# Substitutions in a nanobody designed against a 4-fold beta flower domain-containing protein

The target is a 4-fold beta flower domain-containing protein from a Dehalococcoidia bacterium.

Target sequence: MEAIYDSRGHVLGWRRRATIFDPAGNPRAFISQRALFTYDGKFLGRLEDGWYRDPEGHPVAFEAHASGGPMRPVLQPGAVPPLPDPDPAPLPVGPLPPPPRIRSSKWSPLDWDRFLRGAPVAYQ

Starting nanobody sequence (numbered sequentially): QVQLVESGGGSVQAGGSLRLSCVASGDIGRILTLGWFRQAPGKEREGVAALFTKSGNTYYADSVKGRFTVSLDNAKNTVYLQMNSLKPEDTALYYCAAFASPTPGGPGSDVKVYWGQGTQVTVSA

A model of the two together, with the target as the first chain:
Amino acid sequence: MEAIYDSRGHVLGWRRRATIFDPAGNPRAFISQRALFTYDGKFLGRLEDGWYRDPEGHPVAFEAHASGGPMRPVLQPGAVPPLPDPDPAPLPVGPLPPPPRIRSSKWSPLDWDRFLRGAPVAYQ
Amino acid sequence: QVQLVESGGGSVQAGGSLRLSCVASGDIGRILTLGWFRQAPGKEREGVAALFTKSGNTYYADSVKGRFTVSLDNAKNTVYLQMNSLKPEDTALYYCAAFASPTPGGPGSDVKVYWGQGTQVTVSA
């Protein structure tokens, strides 16, 4: 199990194997071929080297072992959400992901909730 | 609430076929994905096949591609798993699962998972 942190070091949820869980233990997304999908098959982005990246390659979140991304914040102490139920397995191999984008060191404007909903990304 | 009832499990010799059924009832308009999962003794539960209800697309684990087919009968709210060319390694408790949004037509990024109770498949050499 890997905790997922936002750009300020706060816990957003966690991953077990290929499943992304919210703090309440509900599944929010699954991973196939390093790409994240919603359970209705929408491409959300990628998990590479511990970095959750939006479709344009900008980090949204990270795991403690992440490397090759922007400067990470100090991890915030606080109440750890209940661990998710480990039994919901990820779906089998999902849709084919689009080609990867160039990875960026600039944080995404998306917060985690908008990222998980597949909100469009607009950069200024 | 979504309820799932599996049937069609049993014993078969290697090379044989079985068809599993999973009848969905309750708030079925909330269902985004129907999946088949299996768990062999002493092993972790694994995904076998999935059907995405909006697109109709199906996906399979590598270990079952070309042998298993998932399909949906919308009129009966029933998902099937046709299992052909069965091997002893396919022996497991098979589960149907539904990934359902909070509301009909809702987003796939906020789901609850509903499980059936499972049906046993045993493949003898």
């Amino acid at each position: 199990m890997e905790a997922i942190y936002d750009s300020r070091g706060h816990v957003l949820g966690w991953r077990r194997r290929a499943t992304i869980f919210d703090p309440a233990g509900n599944p929010r997304a699954f991973i196939s071929q390093r790409a994240l999908f919603t359970y209705d098959g929408k491409f959300l982005g990628r998990l590479e080297d511990g970095w959750y990246r939006d479709p344009e390659g900008h980090p949204v979140a990270f795991e403690a072992h992440a490397s090759g991304g922007p400067m990470r914040p100090v991890l915030q102490p606080g109440a750890v959400p209940p661990l998710p139920d480990p039994d919901p397995a990820p779906l089998p191999v999902g849709p084919l992901p689009p080609p990867p984008r160039i990875r960026s060191s600039k944080w995404s404007p998306l917060d985690w909730d908008r990222f998980l909903r597949g909100a469009p990304v607009a950069y200024q | 609430q979504v309820q799932l009832v599996e049937s069609g499990g049993g014993s078969v010799q290697a090379g044989g076929s079985l068809r599993l059924s999973c009848v969905a009832s309750g708030d079925i308009g909330r269902i985004l994905t129907l999946g088949w999962f299996r768990q062999a003794p002493g092993k972790e539960r694994e995904g076998v096949a999935a059907l995405f209800t909006k697109s109709g697309n199906t996906y399979y684990a590598d270990s079952v591609k070309g042998r298993f087919t998932v399909s949906l009968d919308n009129a009966k709210n029933t998902v099937y798993l046709q299992m052909n060319s069965l091997k002893p390694e396919d022996t497991a408790l098979y589960y149907c699962a539904a990934f359902a949004s909070p509301t009909p037509g809702g987003p796939g990024s906020d789901v609850k998972v509903y499980w059936g109770q499972g049906t046993q498949v045993t493949v003898s050499a």

All structures and binding effects are computed rather than measured, and may be mistaken.

## Variant 1: p.Lys54Arg and p.Phe99Tyr

In the starting binder, Lys54 (CDR2) grazes target Asp40, and Phe99 (CDR3) packs against target Tyr39 and Leu91.

The predicted interface after these substitutions is more stable, and this variant becomes the parent. Arg54 still only grazes Asp40. Tyr99 lies against target Tyr39 and Pro92 and hydrogen-bonds to the target's Pro90 backbone. This added anchor may outweigh the hydrogen bonds lost at binder Gly108 and Ser109, although neither substitution is tested alone.

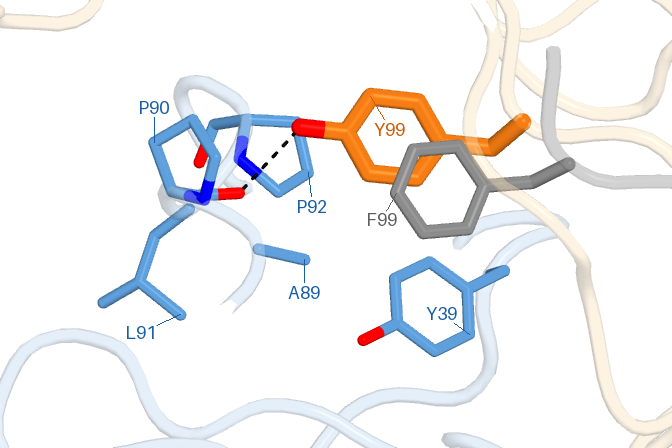
Binder p.Phe99Tyr beside target Tyr39 and Pro90–Pro92, with the old side chain gray, the new one orange and target residues blue. Throughout, dashed lines are the polar contacts of just the one model drawn; only those that persist from model to model count as bonds in the text.

## Variant 2: p.Leu32Met and p.Thr33Tyr

In CDR1, the parent's Leu32 rests on target Tyr39, while Thr33 hydrogen-bonds to that residue's backbone.

For this binder, the pair is predicted to hinder binding and is dropped. Met32 reaches target Tyr39 and Asp40. Tyr33 gives up the Tyr39 bond, instead meeting target Pro92 and bonding to the Val93 backbone. Its ring may be too bulky here, or the flexible methionine may cost more to order.

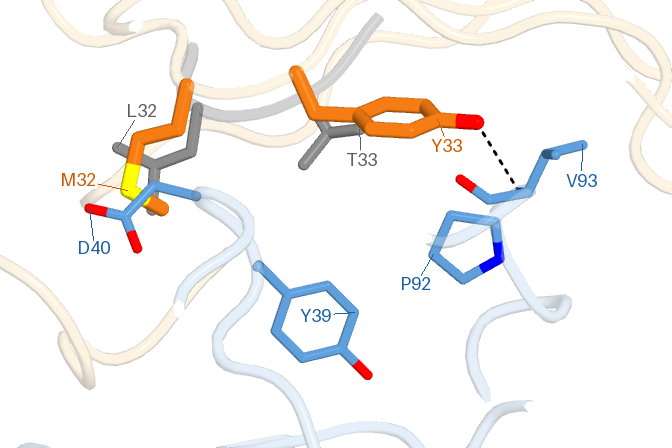
Binder p.Leu32Met and p.Thr33Tyr with target Tyr39, Asp40, Pro92 and Val93.

## Variant 3: p.Pro102Ser and p.Asp110Gly

Both binder positions are in CDR3. Pro102 has no stable target contact. Asp110 touches target Asn26 and Arg28 and hydrogen-bonds to Asn26, but lies near the like-charged target Asp22.

Should both substitutions be made, recognition of the target is expected to improve, so they are carried forward. Ser102 and Gly110 touch the target only lightly, and binder Lys112 now packs against target Asn26. Relief of repulsion from Asp22 is a plausible explanation.

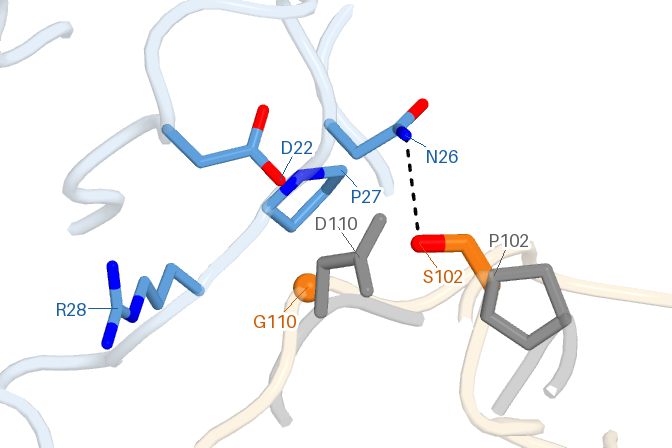
Binder p.Pro102Ser and p.Asp110Gly with target Asp22, Asn26, Pro27 and Arg28.

## Variant 4: p.Thr103Tyr and p.Pro107Thr

In the parent's CDR3, Thr103 makes no lasting target contact, and Pro107 rests against target Asp40.

With these substitutions, the binder is predicted to bind about as before, and the parent is retained. Tyr103 finds no partner, and Thr107 merely brushes Asp40, suggesting that the proline's contact contributes little.

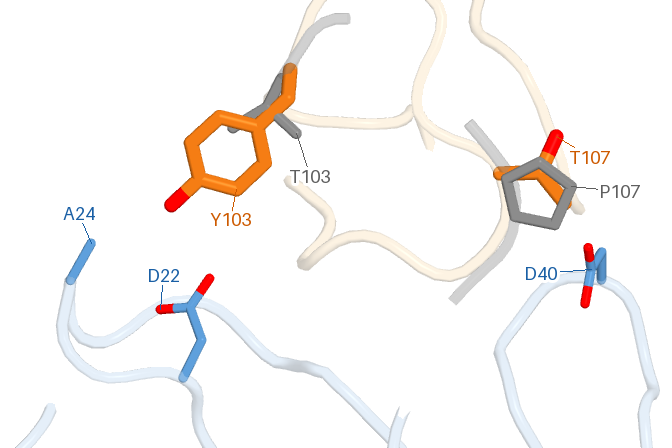
Binder p.Thr103Tyr and p.Pro107Thr with target Asp22, Ala24 and Asp40.

## Variant 5: p.Gly29Ser, p.Thr33Ile and p.Pro107Thr

Binder Gly29 (CDR1) has no steady target contact, Thr33 bonds to the backbone of target Tyr39, and Pro107 lies against target Asp40.

Following these substitutions, the modelled complex is more stable, and all three enter the parent. Ile33 trades the hydrogen bond for packing against target Tyr39 and Pro92, whose rings suit a hydrophobic neighbor. It is the likeliest contributor, though not isolated: Ser29 remains unengaged, and Thr107, again just brushing Asp40, was part of the neutral variant 4.

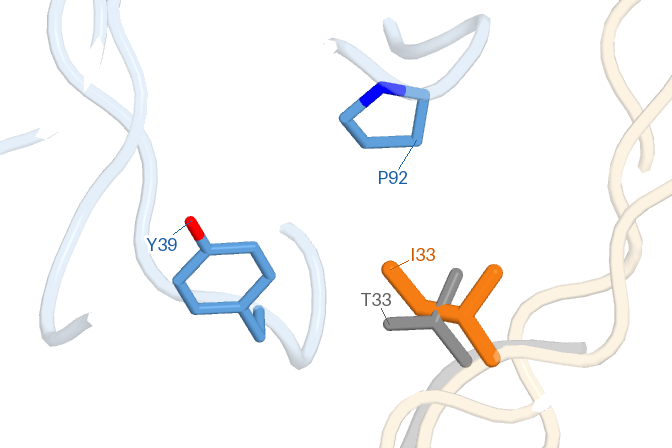
Binder p.Thr33Ile with target Tyr39 and Pro92.

## Variant 6: p.Ser109Ala and p.Val111Ala

In CDR3, binder Ser109 skims target Arg28. Val111 packs against target Pro27 and Tyr39 and forms a backbone-to-backbone hydrogen bond with Pro27.

The predicted interface after this pair is less stable, so the parent stands. Ala109 still skims Arg28. Ala111 keeps the backbone bond and the Tyr39 contact but no longer packs on Pro27, probably because a lone methyl group cannot span both rings.

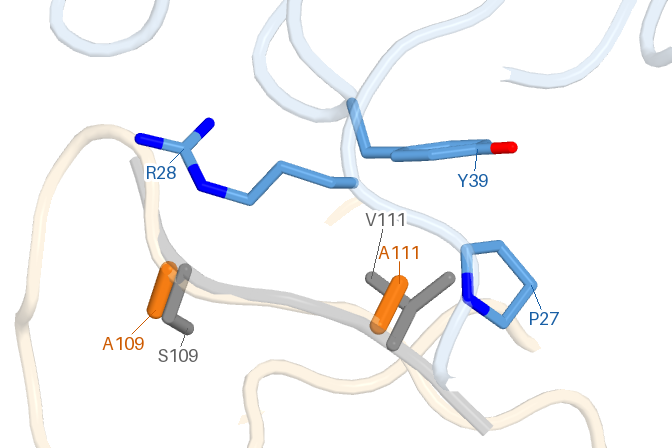
Binder p.Ser109Ala and p.Val111Ala with target Pro27, Arg28 and Tyr39.

## Variant 7: p.Tyr99Asp and p.Gly108Val

The parent's Tyr99 contacts target Tyr39 and Pro92 and bonds to the Pro90 backbone. Gly108 (CDR3) hydrogen-bonds through its backbone to target Arg28.

For this binder, the substitutions are predicted to hinder binding severely and are discarded. Asp99 retains only the Tyr39 contact, and Val108 loses the Arg28 bond. Binder Ile33 also leaves target Pro92. A charge in this largely nonpolar site is probably costly, and a new salt bridge from binder Arg54 to target Asp40 does not compensate.

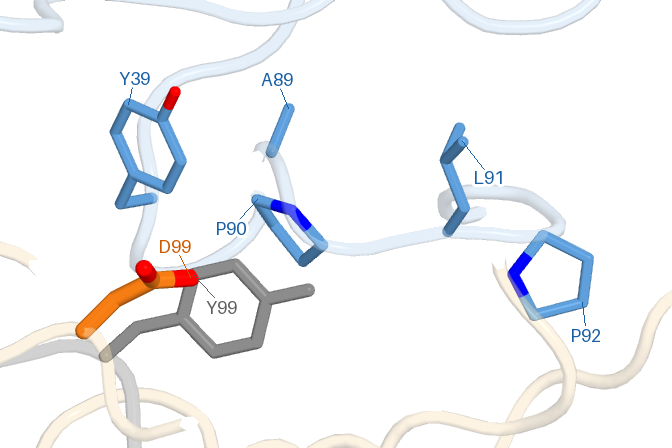
Binder p.Tyr99Asp with target Tyr39 and Ala89–Pro92.

## Variant 8: p.Tyr59Phe and p.Gly110Gln

Binder Tyr59 (CDR2) lies along the target loop at Val93–Pro95. Gly110 lightly touches target Asp22 and Asn26–Arg28.

Should these substitutions be made, recognition is expected to deteriorate, and neither is kept. Phe59 preserves the loop contacts, while Gln110 bonds to Asp22 and packs against Asn26 and Arg28. However, binder Lys112 loses a hydrogen bond to target Asn26, and binder Val113 leaves target Pro90. A side chain at 110 may displace its neighbors, or the Tyr59 hydroxyl may matter.

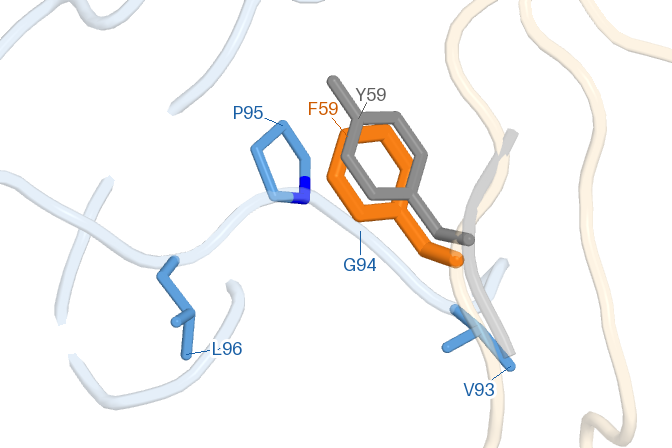
Binder p.Tyr59Phe with target Val93–Leu96.

## Variant 9: p.Tyr59Phe and p.Val111Thr

In the parent, Tyr59 covers target Val93–Pro95, and Val111 sits against target Pro27 and Tyr39.

Carrying this pair, the binder is predicted to bind less readily, and the parent remains. Thr111 adds a hydrogen bond to the Pro27 backbone but, like alanine, loses packing on that residue. Binder Lys112 and Val113 lose the same contacts as in variant 8, casting suspicion on the shared Phe59, although its own unchanged contacts offer no explanation.

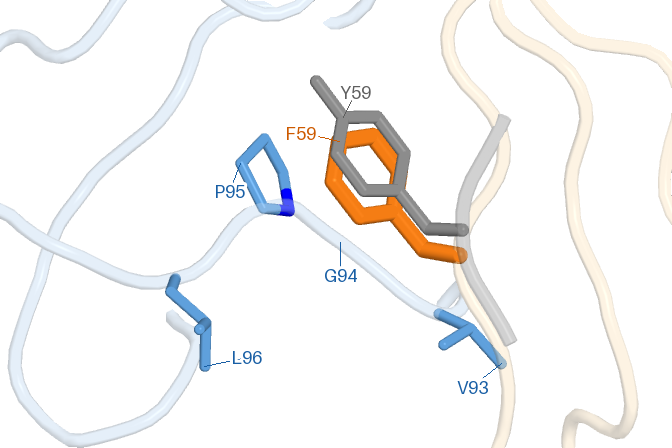
Binder p.Tyr59Phe beside target Val93, Gly94, Pro95 and Leu96.

## Variant 10: p.Thr53Ile and p.Ser55Thr

Neither Thr53 nor Ser55, both in the binder's CDR2, consistently touches the target.

Following these substitutions, the modelled complex is about equally stable, and the parent is unchanged. Ile53 stays unengaged, Thr55 grazes target Asp40, and binder Arg54 forms a salt bridge with Asp40. Such a peripheral ion pair may add little because water competes for both charges.

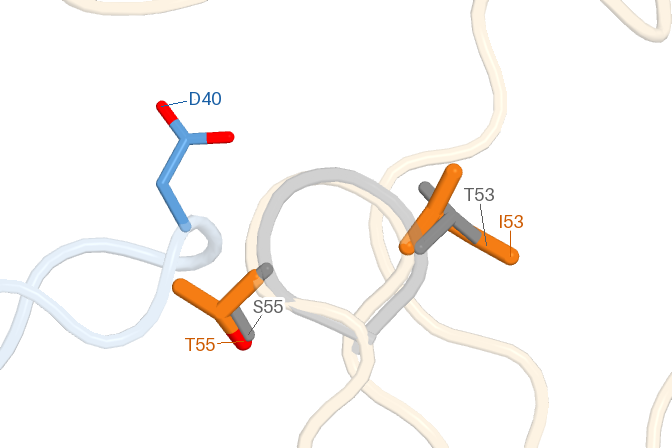
Binder p.Thr53Ile and p.Ser55Thr with target Asp40.

## Variant 11: p.Ser109Asp and p.Gly110Asp

The parent's Ser109 and Gly110 both brush target Arg28, and Gly110 also borders target Asp22, Asn26 and Pro27.

The predicted interface after these substitutions is much less stable, and they are not adopted. Asp109 bonds to Arg28 through its backbone, while binder Gly108 loses its equivalent bond. Asp110 regains its Asn26 bond but again sits near Asp22. Consistent with variant 3, repulsion probably dominates, perhaps compounded by the adjacent aspartate.

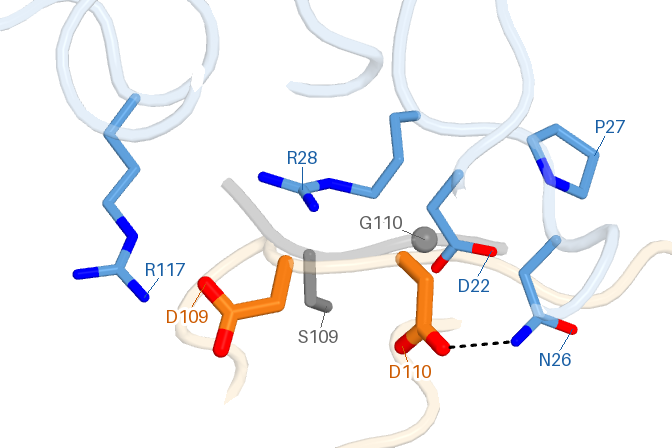
Binder p.Ser109Asp and p.Gly110Asp with target Asp22, Asn26–Arg28 and Arg117.

## Variant 12: p.Leu32Val, p.Tyr59Ser and p.Gly108Glu

Binder Leu32 contacts target Tyr39, Tyr59 spans target Val93–Pro95, and the Gly108 backbone bonds to target Arg28.

For this binder, the combination is predicted to hinder binding, so the parent is kept. Val32 and Glu108 preserve their predecessors' contacts, and Glu108 also reaches target Arg117. Ser59 touches Val93 and bonds to the Gly94 backbone but misses Pro95. A small polar group probably cannot replace a ring lying along this loop.

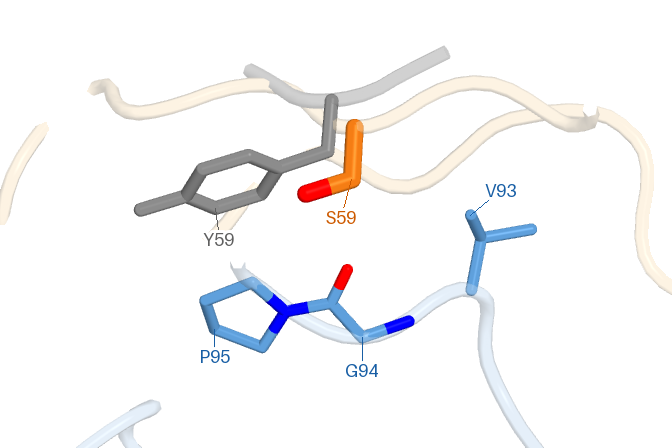
Binder p.Tyr59Ser with target Val93–Pro95.

## Variant 13: p.Ile33Val and p.Tyr99Thr

The parent's Ile33 and Tyr99 both pack against target Tyr39 and Pro92, and Tyr99 also bonds to the target's Pro90 backbone.

Should both be replaced, recognition is expected to deteriorate sharply, and the variant is set aside. Val33 packs only on target Leu91, and Thr99 only on Tyr39, without the Pro90 bond. Shrinking both side chains probably leaves the center of the interface underfilled.

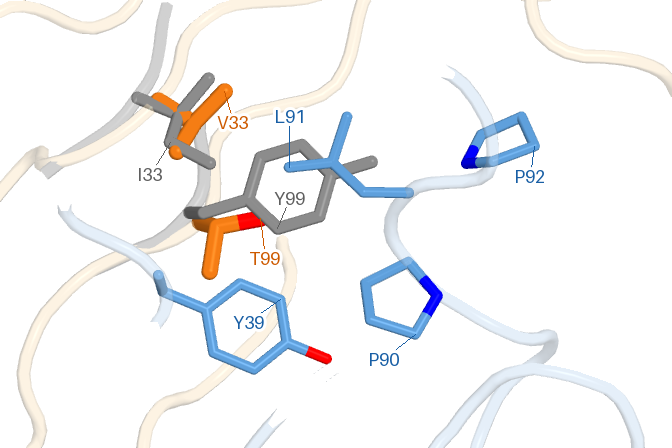
Binder p.Ile33Val and p.Tyr99Thr with target Tyr39 and Pro90–Pro92.

## Variant 14: p.Leu32Val, p.Tyr59Asn and p.Ser109Tyr

Binder Leu32 rests on target Tyr39, Tyr59 lies over target Val93–Pro95, and Ser109 skims target Arg28.

With these substitutions, the binder is predicted to bind less readily, and none is retained. Val32 keeps Tyr39, and Tyr109 reaches target Arg117. Asn59 contacts Val93 and Gly94 but not Pro95. Reduced loop coverage may again be responsible, although Val32, shared with variant 12, cannot be excluded.

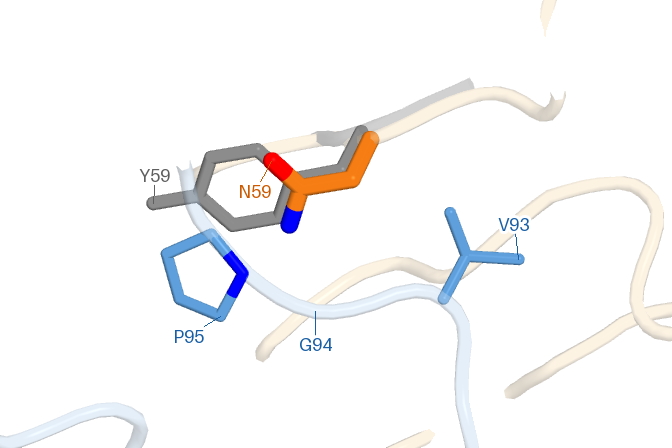
Binder p.Tyr59Asn with target Val93–Pro95.

## Variant 15: p.Tyr99Leu and p.Gly110His

Binder Tyr99 engages target Tyr39, Pro92 and the Pro90 backbone, while Gly110 lightly touches target Asp22 and Asn26–Arg28.

Following this pair, the modelled complex is far less stable, and the parent stands. His110 hydrogen-bonds to Asp22 and Arg28, but binder Lys112 loses its bond to target Asn26. Leu99, like aspartate and threonine, keeps only Tyr39, suggesting that hydrophobicity cannot substitute for tyrosine's reach and hydroxyl.

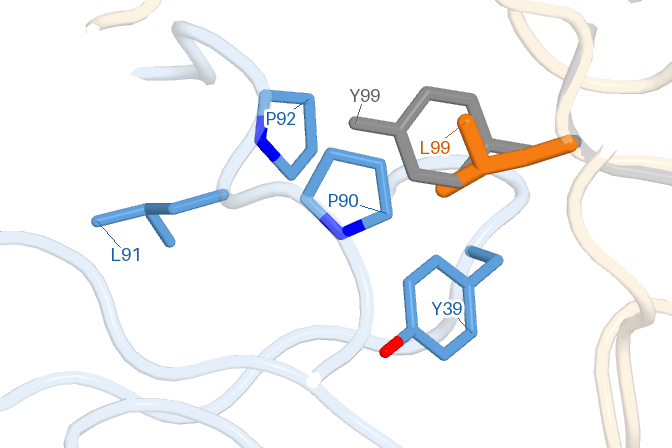
Binder p.Tyr99Leu with target Tyr39 and Pro90–Pro92.

## Final design

The best design is variant 5, which carries p.Gly29Ser, p.Thr33Ile, p.Lys54Arg, p.Phe99Tyr, p.Pro102Ser, p.Pro107Thr and p.Asp110Gly. It is predicted to bind far better than the starting nanobody, with a confidently modelled interface.

Final sequence: QVQLVESGGGSVQAGGSLRLSCVASGDISRILILGWFRQAPGKEREGVAALFTRSGNTYYADSVKGRFTVSLDNAKNTVYLQMNSLKPEDTALYYCAAYASSTPGGTGSGVKVYWGQGTQVTVSA

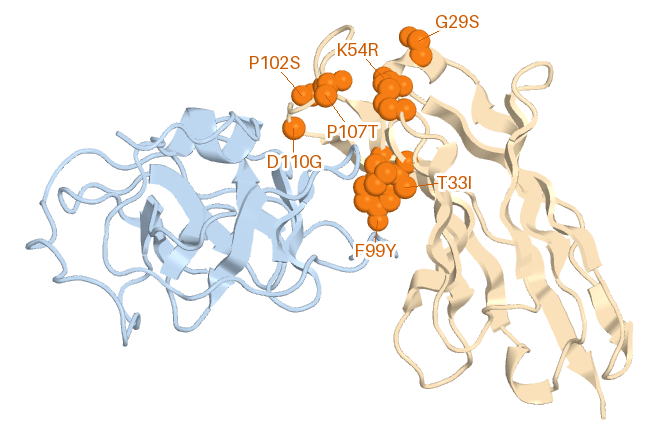
The final complex, with the target pale blue, the binder pale orange and side chains that differ from the start as orange spheres.

## What the target wants from a binder

The predictions favor close packing around target Tyr39 and the Pro90–Pro95 loop, though every inference rests on combined substitutions. Binder position 99 appears most demanding, preferring a tyrosine that touches target Tyr39 and Pro92 and bonds to the Pro90 backbone. Beside it, position 33 favors the medium-sized hydrophobic isoleucine. Position 59 favors tyrosine along target Val93–Pro95, and position 111 a nonpolar valine against target Pro27 and Tyr39. Binder Leu32, Phe37, Ala50, Phe52, Val113 and Trp115 supply the surrounding packing, while Gly108 and Lys112 hydrogen-bond to target Arg28 and Asn26, respectively.

At binder position 110, the predictions favor glycine and especially disfavor an acid near target Asp22. They also argue against shortening the side chains at 33, 59, 99 and 111, and against gaining polar contacts at the expense of packing on the target's prolines.